A protein surface built from β-strands and loops poses a mixed chemical problem: a binder must cover nonpolar side chains while satisfying the charges and backbone groups between them. Here that surface belongs to an RNase H type-1 domain-containing protein, possibly represented by just one domain, and the binder is a nanobody. Every structure and every verdict on binding below comes from computation, with no experiment behind it.

Target sequence: MKVYTDGSGNGKVCYVTADGRVRIKEYENVTNNEAEYLAVLLAVKELKGNLDVYSDSQLVVQQLNRKWSIRKDRLRKYAEMIWKHCEHRRVRFYWIPREKNPAGKVLG

Starting nanobody: QVQLVESGGGLVQAGDSLRLSCAASGLTLYNNGSGWFRQAPGREREFVASILAGSSGTYGTDSVKGRFAISRDNAKNTMYLQMNSLKPEDTAVYYCAAFREVSGGNLNIYWGQGTQVTVSS

In silico complex, binder last:
Amino acid sequence: MKVYTDGSGNGKVCYVTADGRVRIKEYENVTNNEAEYLAVLLAVKELKGNLDVYSDSQLVVQQLNRKWSIRKDRLRKYAEMIWKHCEHRRVRFYWIPREKNPAGKVLG
Amino acid sequence: QVQLVESGGGLVQAGDSLRLSCAASGLTLYNNGSGWFRQAPGREREFVASILAGSSGTYGTDSVKGRFAISRDNAKNTMYLQMNSLKPEDTAVYYCAAFREVSGGNLNIYWGQGTQVTVSS
Repeated sequence: MKVYTDGSGNGKVCYVTADGRVRIKEYENVTNNEAEYLAVLLAVKELKGNLDVYSDSQLVVQQLNRKWSIRKDRLRKYAEMIWKHCEHRRVRFYWIPREKNPAGKVLG
Repeated sequence: QVQLVESGGGLVQAGDSLRLSCAASGLTLYNNGSGWFRQAPGREREFVASILAGSSGTYGTDSVKGRFAISRDNAKNTMYLQMNSLKPEDTAVYYCAAFREVSGGNLNIYWGQGTQVTVSS
């Protein structure tokens, strides 16, 4: 299943699936990078089975694919939560350009 | 060649009901995710409700839960938004949208031109 995620510095996060599931949630006191992580976390918590997760955050994708180090404690905690929710299934993380991310168009 | 045409908007009083329609051509709504969004003056476009491809599963934003219902008539290739207990804050241009996967794994969103709903107090 393909899922597209987006997070905003105003605290709104979103995921969209190709079959029409739309989920929006708001968080207080989060940075842009934290919101991007929380969007992915929301998707992997709520969606079951094998996932292809798309994000327009290069930082989040590269850190979740273990290609970049994670120095910020809060981002590392989110990454660990995401990896835990991905146990015993195939979850892959892909980067896409902002202009091709439908989740960003949903958030407005 | 994808076209989405909204209809059914108008001026109503608070507490009234209204049904919006979205007729689609160039894609089959049963095979694609679809839904409704709205935009009030000076505000960002916001999600209202969606209906799943290949099923009757629906999702809606919290502010309309219990008041708005989305449905689909597959024979007419038409999606509906039933709006009950309308409030002045529901005043907006309502857009239908459909999602379609295209080559390369991208997901396109197609938009209608919008229909105005105005709810007076």

Residues are numbered sequentially along each chain, without an antibody numbering scheme. The nanobody's CDR2 loop lies against the target's Asp19, Gly20 and Arg21. CDR3 reaches the target's Lys2, Tyr4, Val16, Ala18 and Pro102, while framework Phe37 and Phe47 cover target Val106 and Val22, respectively. Mutations always refer to the nanobody, and each mutant is built on and compared with the incumbent, the best design so far.

The first mutation is Ala53 to Arg in CDR2, where alanine rests against target Asp19 and shares a backbone hydrogen bond with it. Predicted affinity rises, and Arg53 is carried forward. The arginine makes the same contacts, while nanobody Glu101 slips off target Ala18. A positive charge near the aspartate may help, although no salt bridge appears.

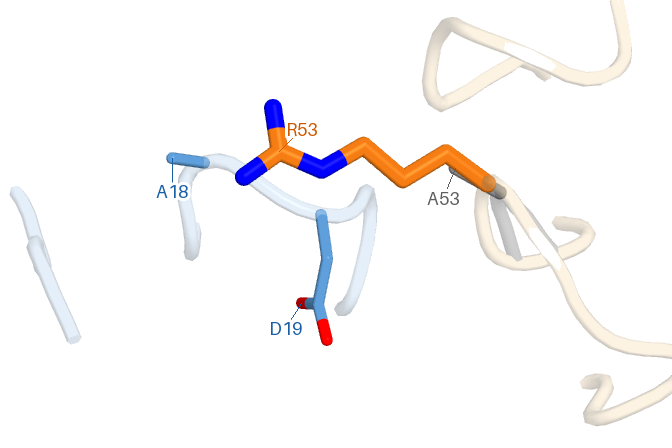
Ala53 to Arg beside target Ala18 and Asp19, with the old side chain in gray, the new one in orange and target residues in blue. Dashes in these pictures mark polar contacts in a single prediction; the discussion ignores those that don't recur across predictions.

Next door, Leu52 lies across target Asp19, Gly20 and Arg21. Changing Leu52 to Pro is predicted to impair binding. Proline touches the same residues, so the contacts do not explain the loss; its ring may strain the CDR2 backbone.

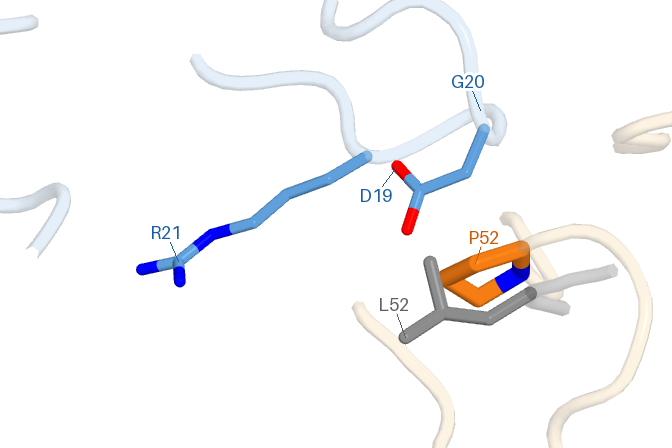
Leu52 to Pro, with target Asp19, Gly20 and Arg21.

A double mutant combines Leu52 to Gly, at that same spot, with Phe99 to Leu in CDR3, where the ring covers target Gly20 and Val22. It ranks far lower. No reliable binding arrangement emerges. Both mutations remove nonpolar bulk around target Gly20, a plausible cause, but their effects cannot be separated.

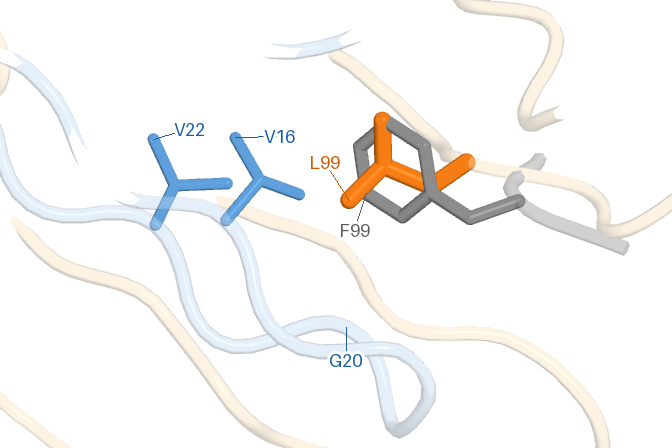
Phe99 to Leu, with target Val16, Gly20 and Val22.

Val102 in CDR3 has no consistent contact with the target. With Val102 to Gly, predicted affinity is essentially unchanged, and the incumbent stays. Glycine only grazes target Lys2, and the valine side chain appears dispensable.

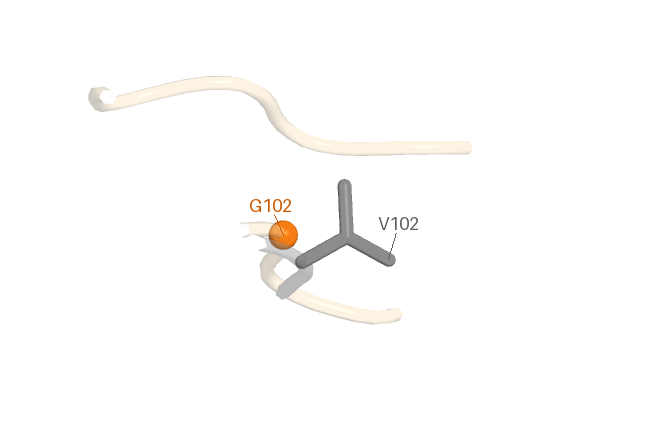
Val102 to Gly, with no target residue near enough to draw.

Further along CDR3 comes Gly105 to Pro, at a residue whose backbone hydrogen-bonds to target Tyr4. This mutant is predicted to bind better and becomes the incumbent. Proline keeps the bond and settles against target Tyr54 and Ile96. Nanobody Glu101 now lies against target Lys2 and Ala18, and the backbone of nanobody Val102 bonds to that lysine. The ring probably covers a nonpolar patch while steadying the loop.

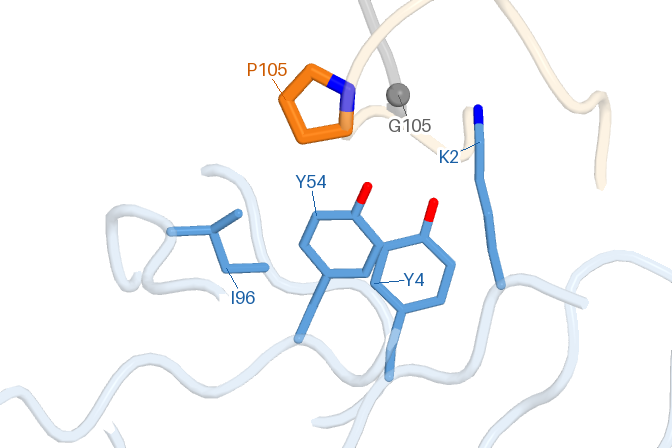
Gly105 to Pro among target Lys2, Tyr4, Tyr54 and Ile96.

The next mutant pairs Gly57 to Arg, at a CDR2 position with no lasting target contact, with Val102 to Gly, whose backbone now bonds to target Lys2. It ranks higher, and both mutations are kept. Arg57 finds no steady partner, Gly102 retains the bond, and nanobody Asn106 loses a backbone bond to target Tyr4. These contacts leave the gain unexplained. Gly102 was neutral earlier, but the loop has since changed, so neither mutation can claim the credit.

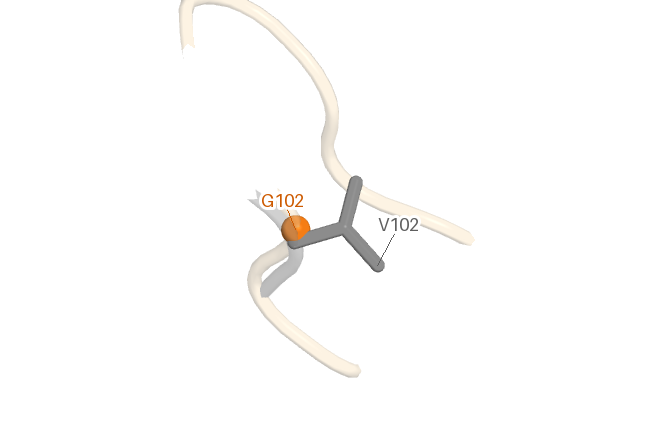
Val102 to Gly, shown without target residues because none is close enough.

Ser56 in CDR2 also lacks a steady partner. Ser56 to Asp ranks about level with the incumbent and is not retained. The aspartate likewise makes no lasting contact, so its charge probably faces solvent.

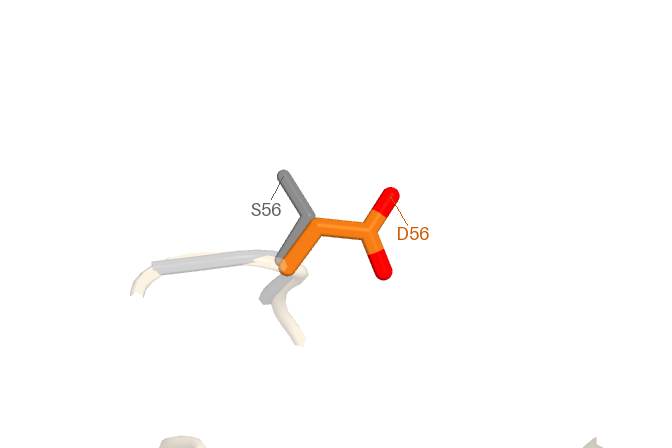
Ser56 to Asp, with no target residue within drawing range.

In CDR1, Gly33 just brushes target Asp19 and Gly20. On changing Gly33 to Tyr, predicted affinity falls sharply. The ring presses on target Gly20 and Val22, but nanobody Tyr59 loses its hydrogen bond to target Arg21. The added bulk may wedge the neighboring CDR2 out of position.

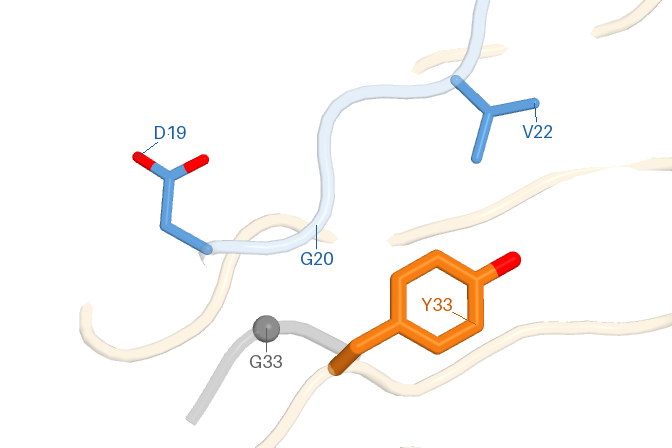
Gly33 to Tyr, with target Asp19, Gly20 and Val22.

Ser50 to Arg replaces a small CDR2 residue that hydrogen-bonds to the backbone of target Gly20. The mutant is predicted to bind much worse. Arg50 loses that bond and lies against target Arg21, from which nanobody Tyr59 detaches. Nanobody Arg53 also gives up a bond that the incumbent makes to the backbone of target Ala18. Crowding and like-charge repulsion are likely causes, and a new salt bridge from framework Glu44 to target Lys12 does not compensate.

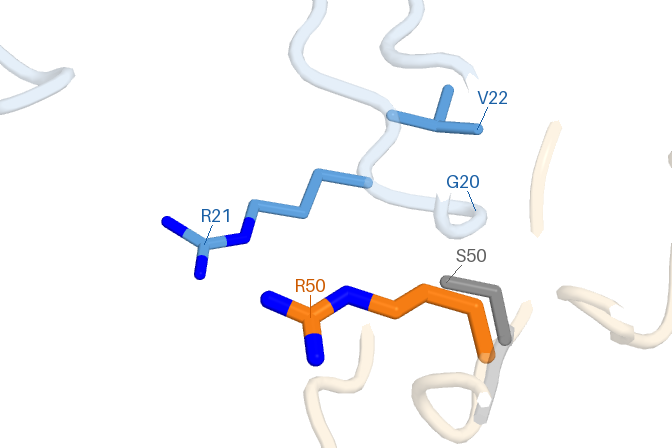
Ser50 to Arg, with target Gly20, Arg21 and Val22.

Ser103 in CDR3 makes only glancing contact with target Lys2. Ser103 to Pro leaves predicted binding about where it was, so serine remains. The contact is still marginal, suggesting that the loop tolerates a ring here but gains nothing from it.

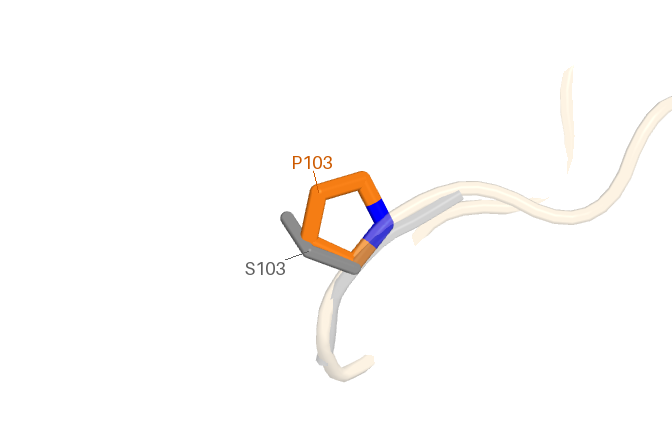
Ser103 to Pro, with no target residue close enough to appear.

Gly33 to Ser, at the fringe of target Asp19 and Gly20, is next combined with Pro105 to Trp, where proline meets target Tyr4, Tyr54 and Ile96. The pair ranks far below the incumbent. Ser33 contacts target Asp19, while Trp105 keeps proline's partners and adds target Pro97 and Lys100. The Glu44 bridge returns, but nanobody Arg53 and Gly102 lose their bonds to target Ala18 and Lys2, respectively. Either enlargement could be disturbing the fit.

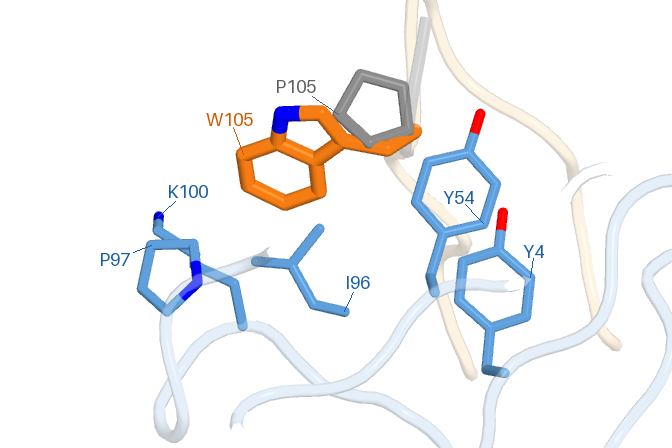
Pro105 to Trp, with target Tyr4, Tyr54, Ile96, Pro97 and Lys100.

Asn106 in CDR3 skims target Lys2 and Tyr4. Predicted affinity holds steady with Asn106 to Ser, which is not adopted. Serine touches both just as lightly, so the amide seems to contribute little.

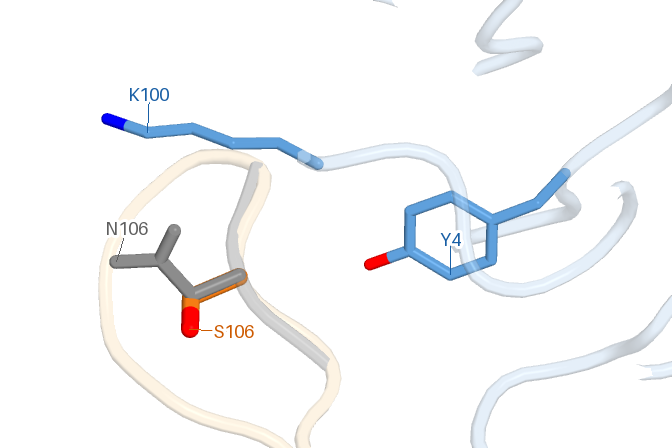
Asn106 to Ser, with target Tyr4 and Lys100.

Two CDR3 mutations follow together: Gly104 to Gln, where the backbone bonds to target Lys2, and Ile109 to Val, where the side chain leans on target Pro102. This mutant ranks lower. Gln104 has no steady contact, and Val109 scarcely reaches the proline. Nanobody Glu101 loses its close fit against target Lys2 and Ala18, and Gly102 its bond to the lysine, although the Glu44 bridge and the Asn106 bond to target Tyr4 reappear. An altered turn, a shortened side chain or both may be responsible.

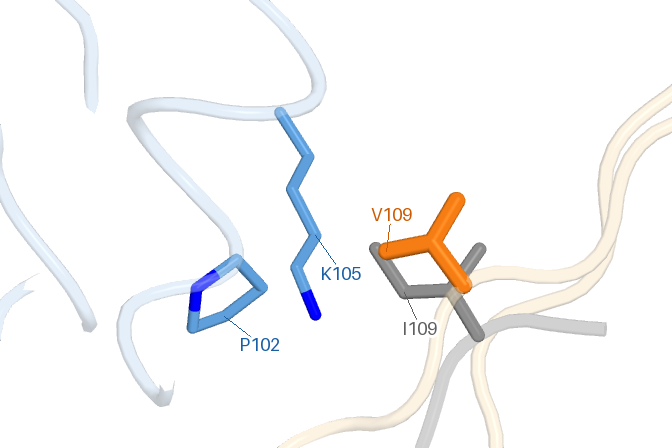
Ile109 to Val, with target Pro102 and Lys105.

Leu52 to Asn puts a polar group of similar size where leucine spans target Asp19, Gly20 and Arg21. The mutant is predicted to bind worse. Asparagine keeps only the aspartate contact, and nanobody Tyr59 loses its bond to target Arg21, while the Glu44 bridge forms. Together with the proline result, this suggests that both leucine's shape and its nonpolar character matter.

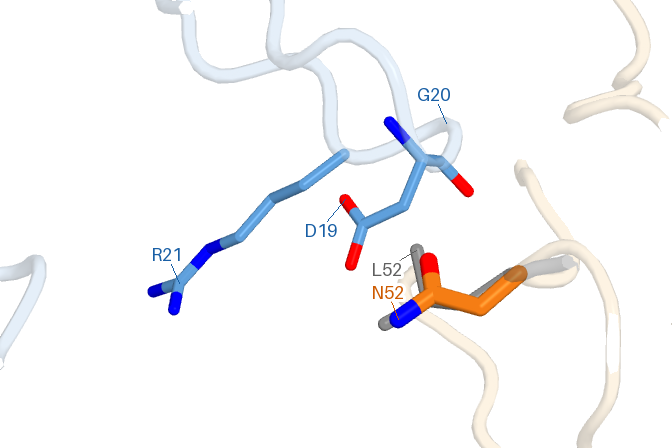
Leu52 to Asn, with target Asp19, Gly20 and Arg21.

Gly104 to Tyr and Pro105 to Leu replace neighbors whose backbones bond to target Lys2 and Tyr4, respectively, with the proline also covering target Tyr54 and Ile96. Predicted affinity falls steeply. Tyr104 has no consistent partner, and Leu105 retains only target Tyr54. Nanobody Glu101 and Gly102 lose the same contacts as in the Gln104 mutant, and the Glu44 bridge recurs. The glycine and proline probably shape this turn, though their shares are unresolved.

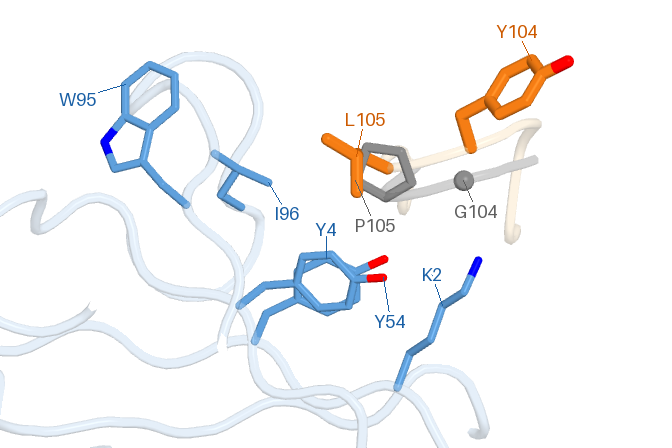
Gly104 to Tyr and Pro105 to Leu, with target Lys2, Tyr4, Tyr54, Trp95 and Ile96.

Leu52 to Phe, over target Asp19 through Arg21, is paired with Glu101 to Tyr, where glutamate forms a salt bridge with target Lys2 and touches target Ala18. The combination is predicted to impair binding severely. The complex cannot be placed with confidence, so new contacts are unknown. Extra bulk, the lost charge or both could be the cause.

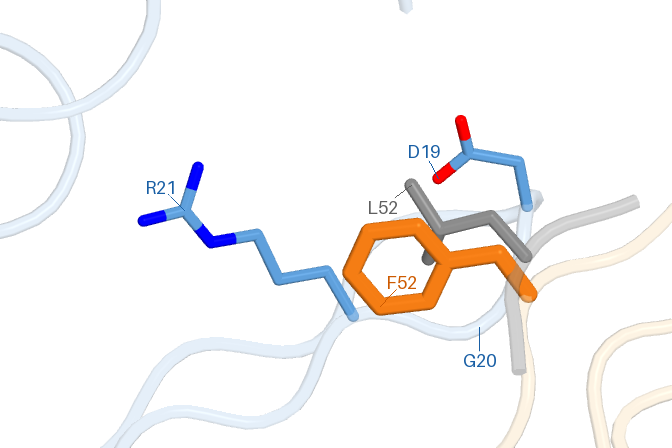
Leu52 to Phe, with target Asp19, Gly20 and Arg21.

The same two positions, with the same starting contacts, receive Leu52 to Tyr and Glu101 to Gln. The mutant ranks lower. Tyr52 touches target Gly20 and Arg21 but not Asp19. Gln101 stays on target Ala18 and trades the salt bridge for a hydrogen bond to target Tyr4. Nanobody Gly33 and Phe99 gain contacts with target Ala18, while Arg53 loses its bond there and Tyr59 leaves target Arg21. The interface seems to shift, but neither mutation can be singled out.

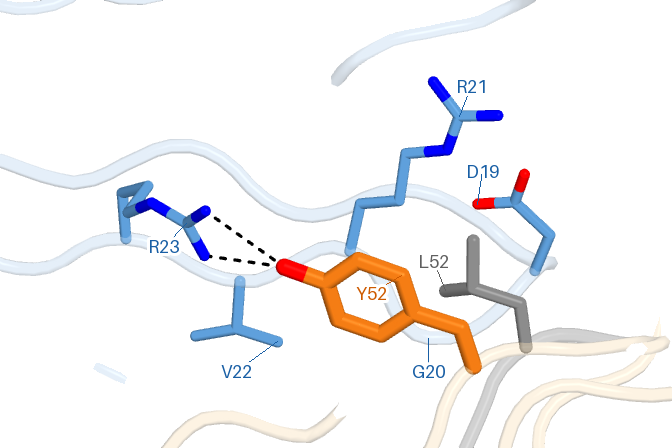
Leu52 to Tyr, with target Asp19, Gly20, Arg21, Val22 and Arg23.

The best design overall carries Ala53 to Arg, Gly57 to Arg, Val102 to Gly and Gly105 to Pro. It ranks far higher than the starting nanobody, and its interface is predicted with confidence.

Final nanobody: QVQLVESGGGLVQAGDSLRLSCAASGLTLYNNGSGWFRQAPGREREFVASILRGSSRTYGTDSVKGRFAISRDNAKNTMYLQMNSLKPEDTAVYYCAAFREGSGPNLNIYWGQGTQVTVSS

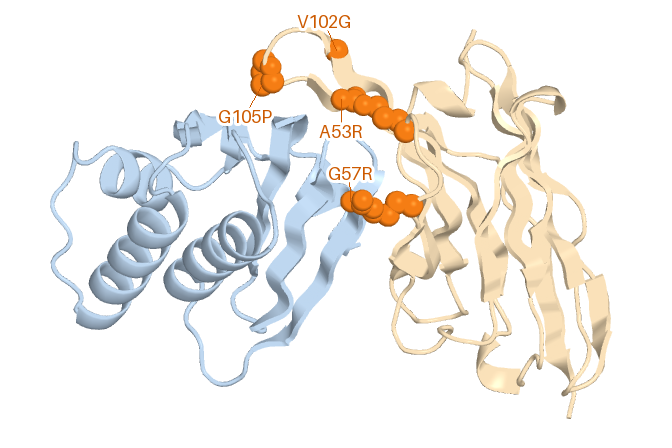
The final complex, with the target in pale blue, the nanobody in pale orange and side chains that differ from the start as orange spheres.

Around target Ala18 through Arg21, the predictions favor a close-fitting binder: small, hydrogen-bonding Ser50, nonpolar Leu52, Arg53 near the aspartate, Tyr59 against the arginine, and Gly33 left small. At target Lys2, Tyr4, Tyr54 and Ile96, they favor compact Pro105 and backbone bonds from the CDR3 turn. Acidic Glu101, flexible Gly104, and nonpolar Phe99 and Ile109 look worth keeping, though each was changed only alongside another mutation. Binder Phe37, Phe47 and Leu107 supply further nonpolar contact but remain untested. Binder positions 56, 103 and 106 tolerate the substitutions tried, and Arg57 and Gly102 are favored as a pair.

The predictions argue against bulk at binder positions 33 and 50, proline or asparagine at 52, and large side chains in the turn at 104 and 105. They also caution against valuing a new contact for its own sake: the salt bridge from binder Glu44 to target Lys12 is gained only in mutants that lose established contacts and rank lower.